# Editing a Minibinder Against a Four-Helix Bundle

An exposed isoleucine at the start of a helix marked the middle of the binding site on this target, a four-helix bundle protein from a Planctomycetota bacterium. Nothing was measured at the bench; all structures and effects on binding were computed.

Target sequence: MPLASFKELIVWQRARVVVVQVYRLASIGRISRDLGFRSQIQRAAVSVMANIAEGAERDNFREFAYLLRVAKASAGELRSHLILAGDLGFCHQEDIERLEDDLVQISSMLTALIKRQVERSAYTRKA

Starting minibinder, 63 residues: SEEELFRKLLKLHNKYFNTGEITEEELKEARRLYDEFSKMSGNGDLIAEIKAWIEIVERRFKQ

The predicted pose of the binder on its target:
């Protein structure tokens, strides 16, 4: 089957939920008043979602894997920002832990997708 | 149908994603649905995603 619409990818759907949650966190309390931090955390979150979608649209296994890797890196960046938010007292620890767990799951699913695209790329090249 | 299998899998996935809770019966059902979905579906990307998710949940369930 050719690459499906990015909307059908479970990892994209989960990334979408995380982006909404990050924007909600960023709209209240100390994060809302720290414009630099807010901008960075929102950008990292959107980057996860956007790079999955862009990768799925490339119709090329190697390019899809590359953009999935960028999405995974952005998920790692977002996790780092969330840890800092917790350290600075910007968020309740429960909110941090929930988002962290979501991002670990997203990262694992991205890893599985990346491996698949790499395998598809290698098989196609040898054929 | 493939669409119905996927819909049921996604429902279990979303429940776990939203609540962190899954019963042993639900996990067995997810594995059963995945096994059938993977044989029927031509969508290898979805198969890989669902497999990764089930493996995470199964690992956590044993803990």

Initially, binder His13, Leu46, Glu49 and Ile50 surrounded that isoleucine, Ile10. Farther out, binder Asp45 formed salt bridges with target Arg116 and Arg120, and binder Arg60 paired with target Asp101.

## Mutant 1: E49D

For the binder carrying E49D, predicted association was favored over the starting design. Like the glutamate, Asp49 hydrogen-bonded to the backbone of target Ile10 and Val11, although it no longer rested against Val11, Met109 or Leu113. A helix's first turn exposes NH groups that suit a carboxylate, and the shorter side chain may have capped them with less flexibility to lose. The edit was kept.

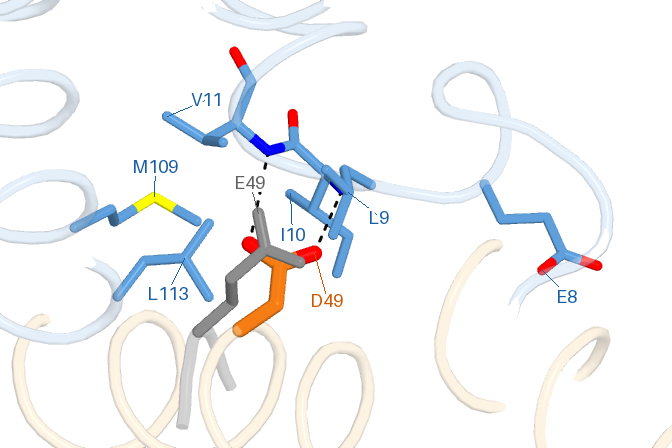
E49D, with the old side chain in gray, the new in orange, and target residues including Leu9, Ile10 and Val11 in blue. The close-ups each come from a single predicted structure, whose polar contacts are dashed; some don't hold up in repeat predictions, and the text doesn't count them.

## Mutant 2: R60H

When R60H was examined, the result was a large predicted loss of binding relative to the best design so far. Arg60 had paired with target Asp101 and lain against Gln105, whereas the mutant could not be placed reliably. Histidine, shorter and mostly uncharged, probably could not sustain the salt bridge.

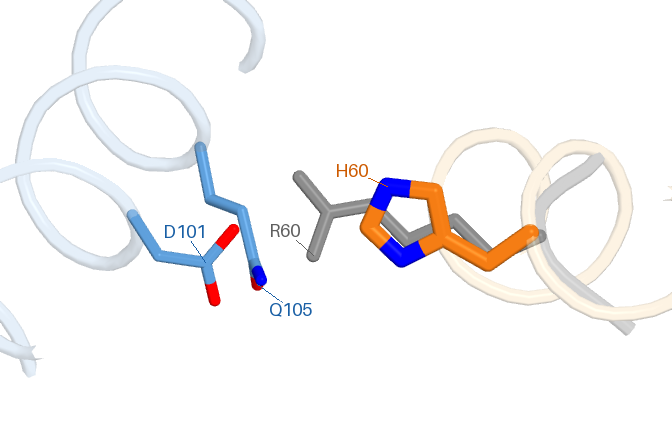
R60H beside target Asp101 and Gln105.

## Mutant 3: D45E

Here the edit was D45E, and modelled binding was greatly diminished. Asp45 had a hydrogen bond to target Gln117 and a salt bridge to Arg120; glutamate yielded no dependable complex. Since the charge was unchanged, side-chain length and geometry likely mattered.

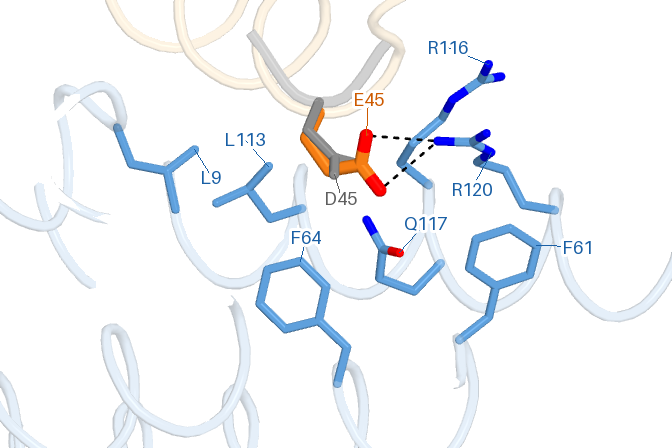
D45E among target residues including Arg116, Gln117 and Arg120.

## Mutant 4: D49N

With D49N, predicted association was strongly disfavored relative to the best design so far, and the binder's position became uncertain. Asparagine nearly matches aspartate in shape but is neutral. This suggested that the hold of Asp49 on the backbone of target Ile10 and Val11 depended on negative charge.

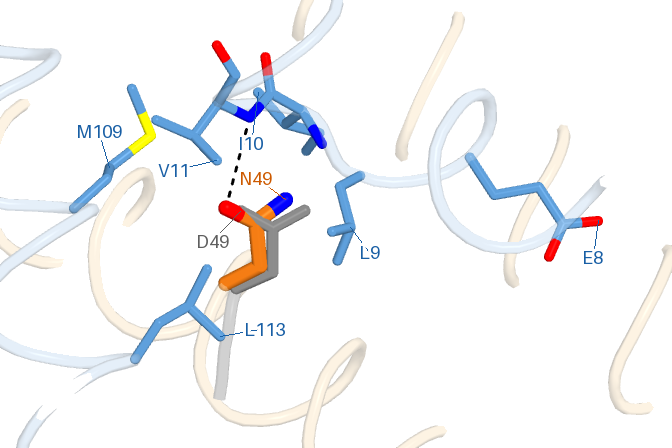
D49N near target Leu9, Ile10 and Val11.

## Mutant 5: L46I

Computed binding for L46I came out about level with the best design so far. Ile46 retained leucine's contacts with target Leu3 and Glu8 but not Leu9, and binder Ala48 lost touch with target Arg116. Either hydrophobic shape seemed acceptable, and leucine stayed.

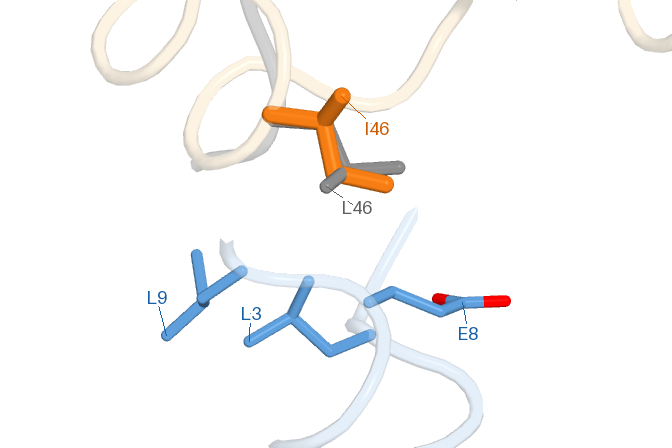
L46I with target Leu3, Glu8 and Leu9.

## Mutant 6: F6L

Next came F6L, which diminished predicted binding. Phe6 had rested on target Glu8, which Leu6 only grazed. Binder Leu10 and Trp53 picked up contact with target Ile10, but binder His13 lost its hydrogen bond to target Arg14. The aromatic ring may have helped seat the binder's first helix.

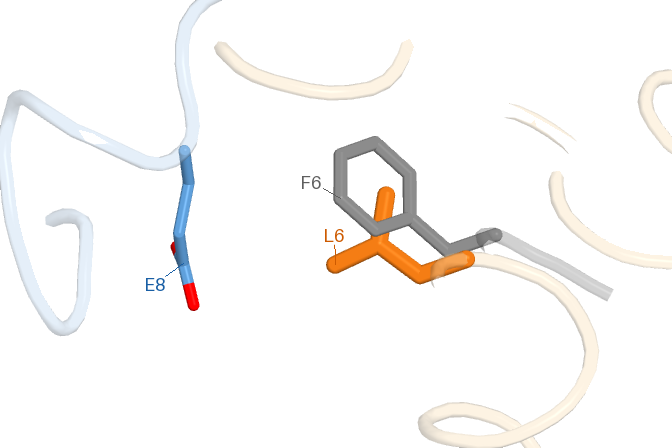
F6L next to target Glu8.

## Mutant 7: E2T/D49A/R60H

For the binder carrying E2T/D49A/R60H, modelled association was heavily disfavored, and no trustworthy arrangement emerged. Previously, Glu2 had hydrogen-bonded to the backbone of target Met1, Asp49 had capped the target helix, and Arg60 had paired with target Asp101. R60H had been costly alone, so the effects of the other edits could not be separated.

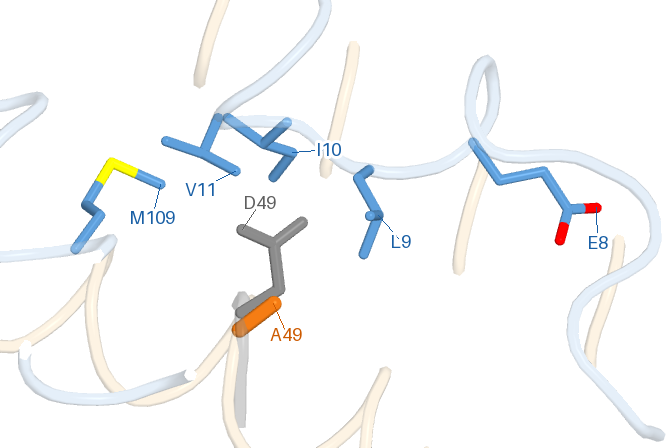
D49A, laid onto the earlier design's pose, near target Leu9, Ile10 and Val11.

## Mutant 8: D49V

The prediction for D49V was a large loss of binding against the best design so far, with no well-defined complex. Valine's side chain cannot accept the hydrogen bonds that Asp49 received from target Ile10 and Val11. Although both are hydrophobic, their backbone apparently called for a charged partner.

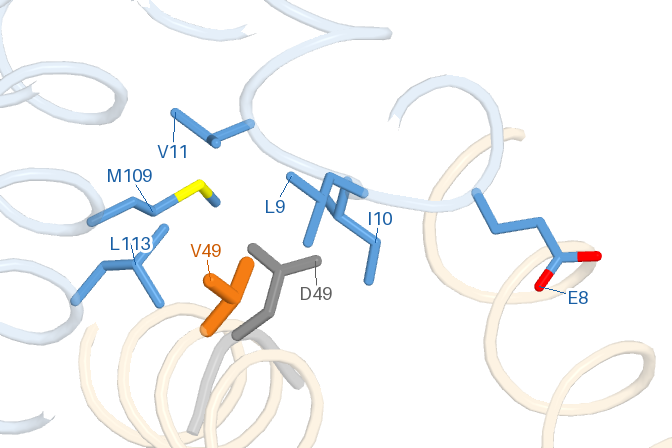
D49V with target residues including Ile10, Val11 and Met109.

## Mutant 9: A48N

Here A48N was examined, and computed binding was sharply reduced. Ala48 had sat against target Arg116, but the mutant's contacts could not be assigned with confidence. A polar amide might have had to shed water there without finding hydrogen bonds in return.

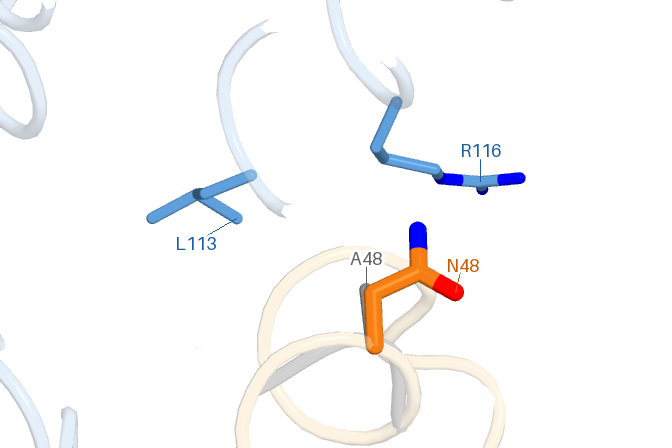
A48N, laid onto the earlier design's pose, beside target Leu113 and Arg116.

## Mutant 10: H13W

With H13W, association was predicted to be far less favorable than for the best design so far. His13 had nestled against target Ile10 and Arg14, hydrogen-bonding to the latter. The mutant found no convincing placement, perhaps because tryptophan is bulkier and lacks histidine's acceptor nitrogen.

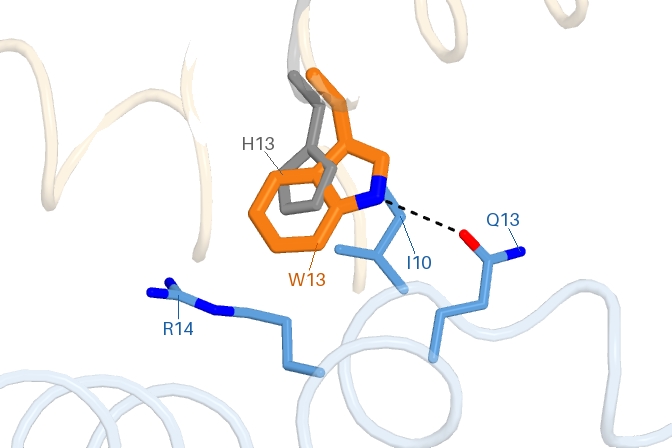
H13W with target Ile10, Gln13 and Arg14.

## Mutant 11: H13L

Modelling H13L gave a steep loss of binding and left the binder's orientation unresolved. Leucine is close to histidine in size, yet its side chain cannot hydrogen-bond to target Arg14. Together with the tryptophan result, this pointed toward the polar contact, rather than size alone.

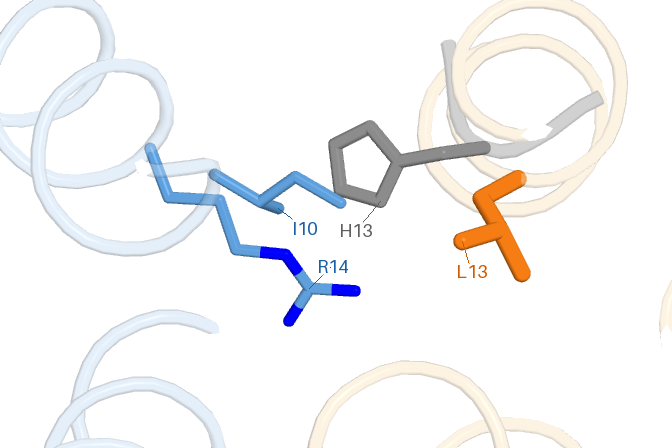
H13L, laid onto the earlier design's pose, near target Ile10 and Arg14.

## Mutant 12: A48V

Here the edit was A48V, and predicted binding was enhanced. Where alanine had touched only target Arg116, Val48 also reached Ala112 and Leu113, and the backbone of binder Gly44 gained a hydrogen bond to target Arg116. A compact hydrophobic group seemed to suit this patch as asparagine had not. A48V was carried forward with E49D.

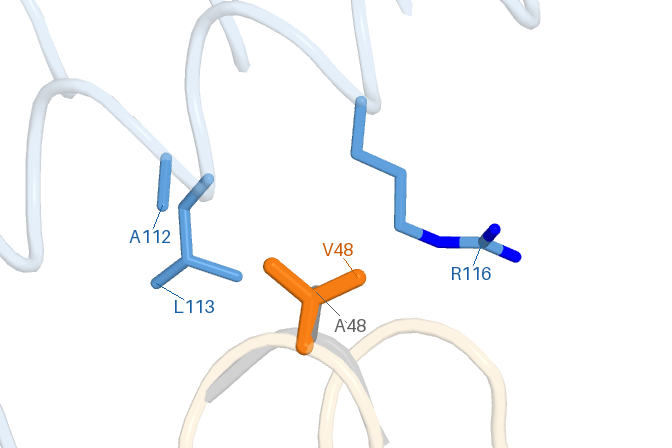
A48V beside target Ala112, Leu113 and Arg116.

## Mutant 13: F6Q/G44S/D45M

For the binder carrying F6Q/G44S/D45M, computed association was strongly disfavored. Gln6, like Phe6 by this stage, only brushed target Glu8. Ser44 hydrogen-bonded to target Arg120, replacing glycine's backbone bond to Arg116. Met45 lay against target Phe64, giving up aspartate's links to Arg116, Gln117 and Arg120. The missing charge was a plausible cause, but no edit was isolated.

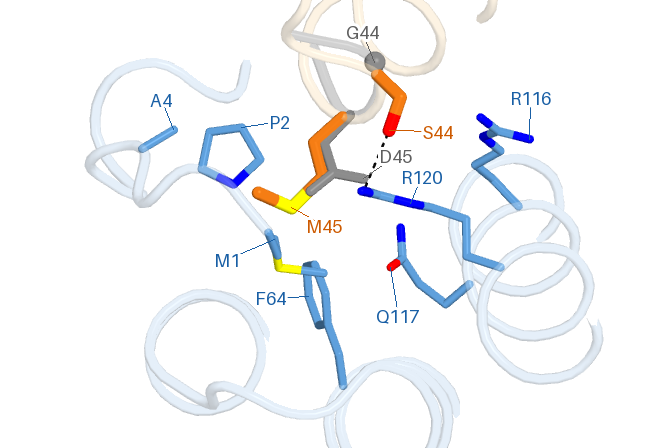
G44S/D45M among target residues including Phe64, Arg116, Gln117 and Arg120.

## Mutant 14: H13L

When H13L was examined again, now alongside Val48, the result was a predicted loss relative to the best design so far. Leu13 scarcely reached target Ile10 and lost histidine's packing and hydrogen bond with Arg14. New contacts, from binder Asp45 to target Leu113 and binder Ile50 to target Ile10, apparently did not compensate.

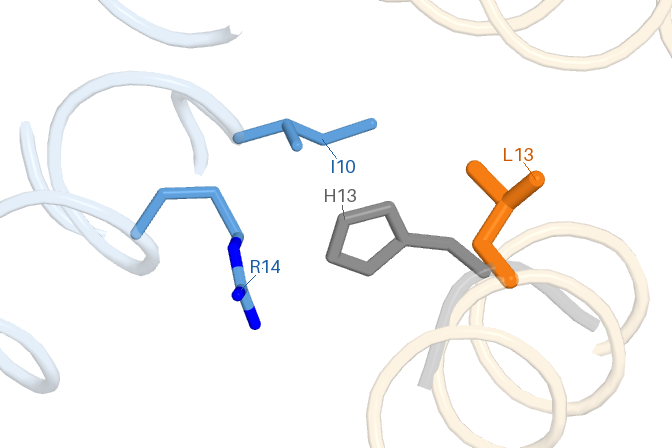
H13L with target Ile10 and Arg14.

## Mutant 15: F6Y

Next came F6Y, which enhanced modelled binding. Phe6 had merely skimmed target Glu8. Tyr6 settled against target Leu3 and Glu8 and hydrogen-bonded to the Glu8 backbone and Gln13, while binder Asn43 gained a hydrogen bond to the backbone of target Leu3. Tyrosine retained the ring that leucine lacked, and its hydroxyl probably anchored it. The edit was kept.

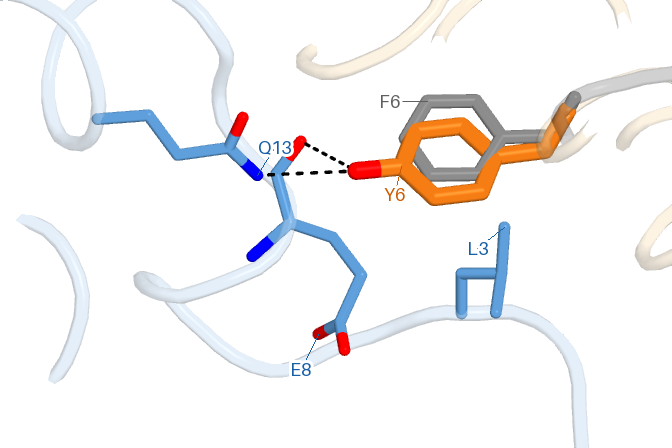
F6Y near target Leu3, Glu8 and Gln13.

## Mutant 16: W53Y

With W53Y, predicted association was disfavored relative to the best design so far. Trp53 had leaned on target Met109, whereas Tyr53 met Ile10 instead. Binder Tyr6 and Asn43 also lost their contacts with target Leu3. The larger indole may have better filled the space between the proteins.

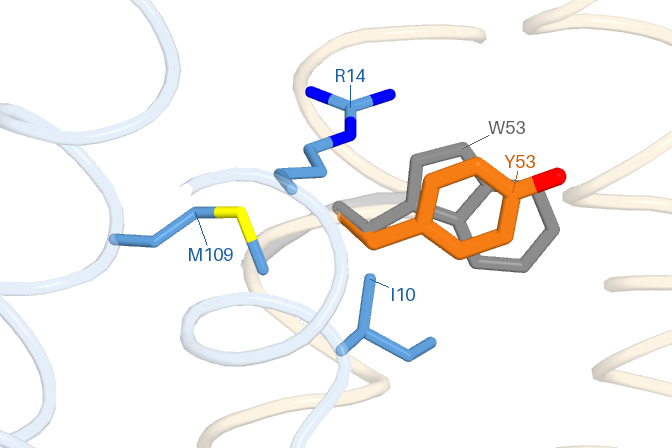
W53Y with target Ile10, Arg14 and Met109.

## Mutant 17: V48M/D49E/I56V

Computed binding for V48M/D49E/I56V showed a large loss. Met48 kept target Ala112 and Arg116 but lost Leu113, which binder Glu49 touched while still capping the helix. Ile56 had rested on target Gln105 and Met109; Val56 hardly reached Gln105 and Ser108. Binder Tyr6 also disengaged from target Leu3 and Glu8. Reversing E49D likely contributed, although the edits' shares remained unknown.

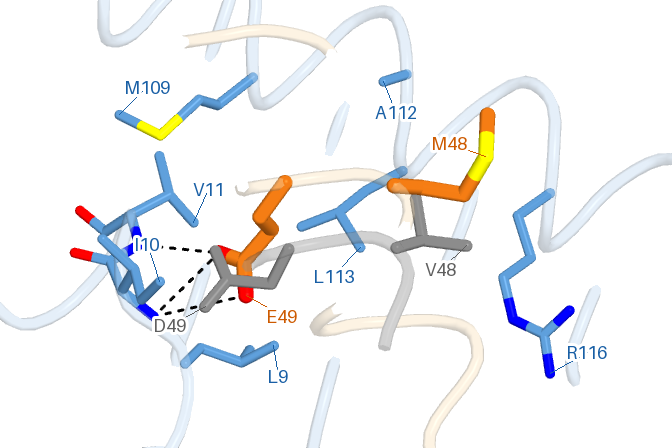
V48M/D49E among target residues including Ile10, Val11, Leu113 and Arg116.

## Mutant 18: E2R

Here E2R was examined, and predicted binding was diminished. Glu2 had made glancing contact with target Pro2 and Leu3, and Arg2 did little more at target Met1. Binder Tyr6 lost its packing against target Leu3 and Glu8, and binder Asn43 traded its hydrogen bond to Leu3 for simple contact. The charge reversal may have unsettled the target's N-terminal segment.

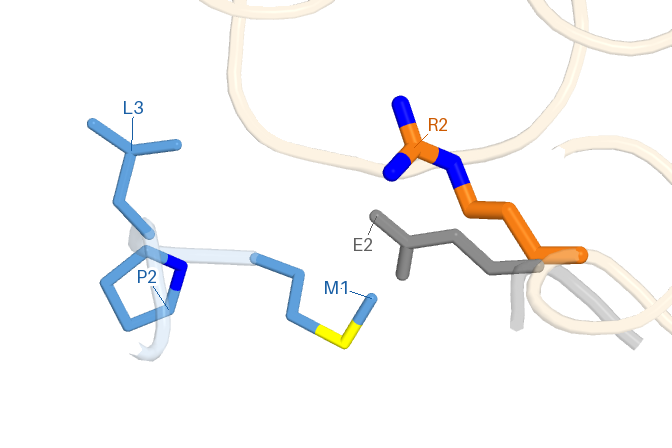
E2R beside target Met1, Pro2 and Leu3.

## Mutant 19: E3V/E21K/K62Y

For the binder carrying E3V/E21K/K62Y, modelled association was favored over the best design so far. Val3 packed against target Leu3, which glutamate had only grazed. Binder positions 21 and 62 had no consistent target contact before or after. The hydrophobic pairing was a possible explanation, but no single edit could be credited. All three were kept.

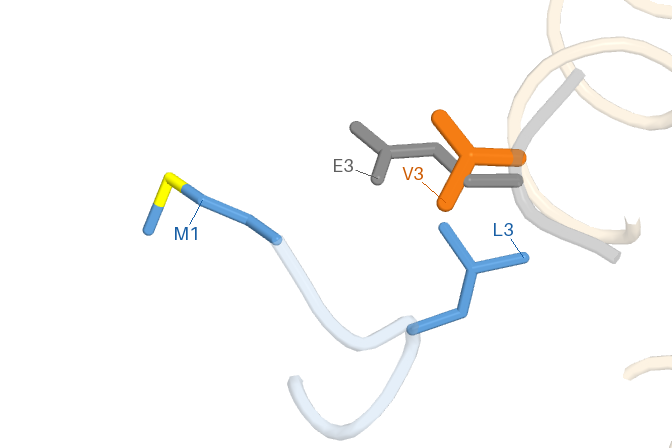
E3V next to target Met1 and Leu3.

## The final design

Mutant 19 was the best overall, carrying E3V/F6Y/E21K/A48V/E49D/K62Y. It was predicted to bind far better than the starting design, through a confidently modelled interface.

Final sequence: SEVELYRKLLKLHNKYFNTGKITEEELKEARRLYDEFSKMSGNGDLIVDIKAWIEIVERRFYQ

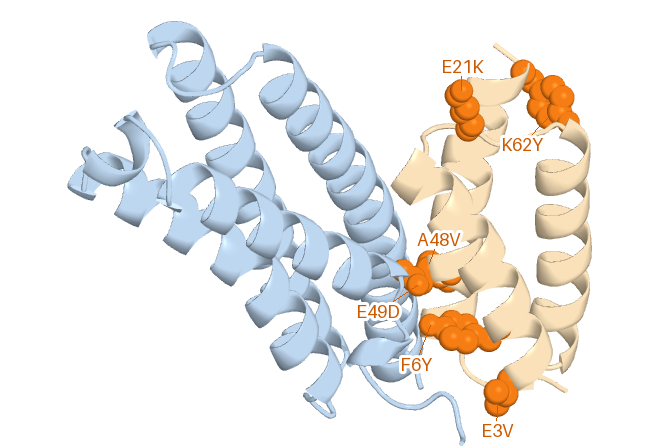
The final complex, with the target pale blue, the binder pale orange, and side chains that differ from the start as orange spheres.

## What this target wants from a binder

On the binder's third helix, the predictions favored precisely placed charges: Asp49 on the backbone of target Ile10 and Val11, Asp45 among target Arg116, Gln117 and Arg120, and Arg60 reaching target Asp101. They also favored hydrophobic packing, with compact Val48 against target Ala112 and Leu113, and broad Trp53 over target Ile10 and Met109. Binder position 46 accepted leucine or isoleucine.

On the first helix, they favored rings that both pack and hydrogen-bond: His13 at target Ile10 and Arg14, and Tyr6 at target Leu3, Glu8 and Gln13. Valine at binder position 3 was supported only in combination.

The changes to avoid, by these predictions, were a neutral residue at binder position 49, a longer acid at 45, histidine at 60, asparagine at 48, leucine or tryptophan at 13, leucine at 6, tyrosine at 53 and arginine at 2. At the charged anchors, even conservative edits could carry a large predicted cost.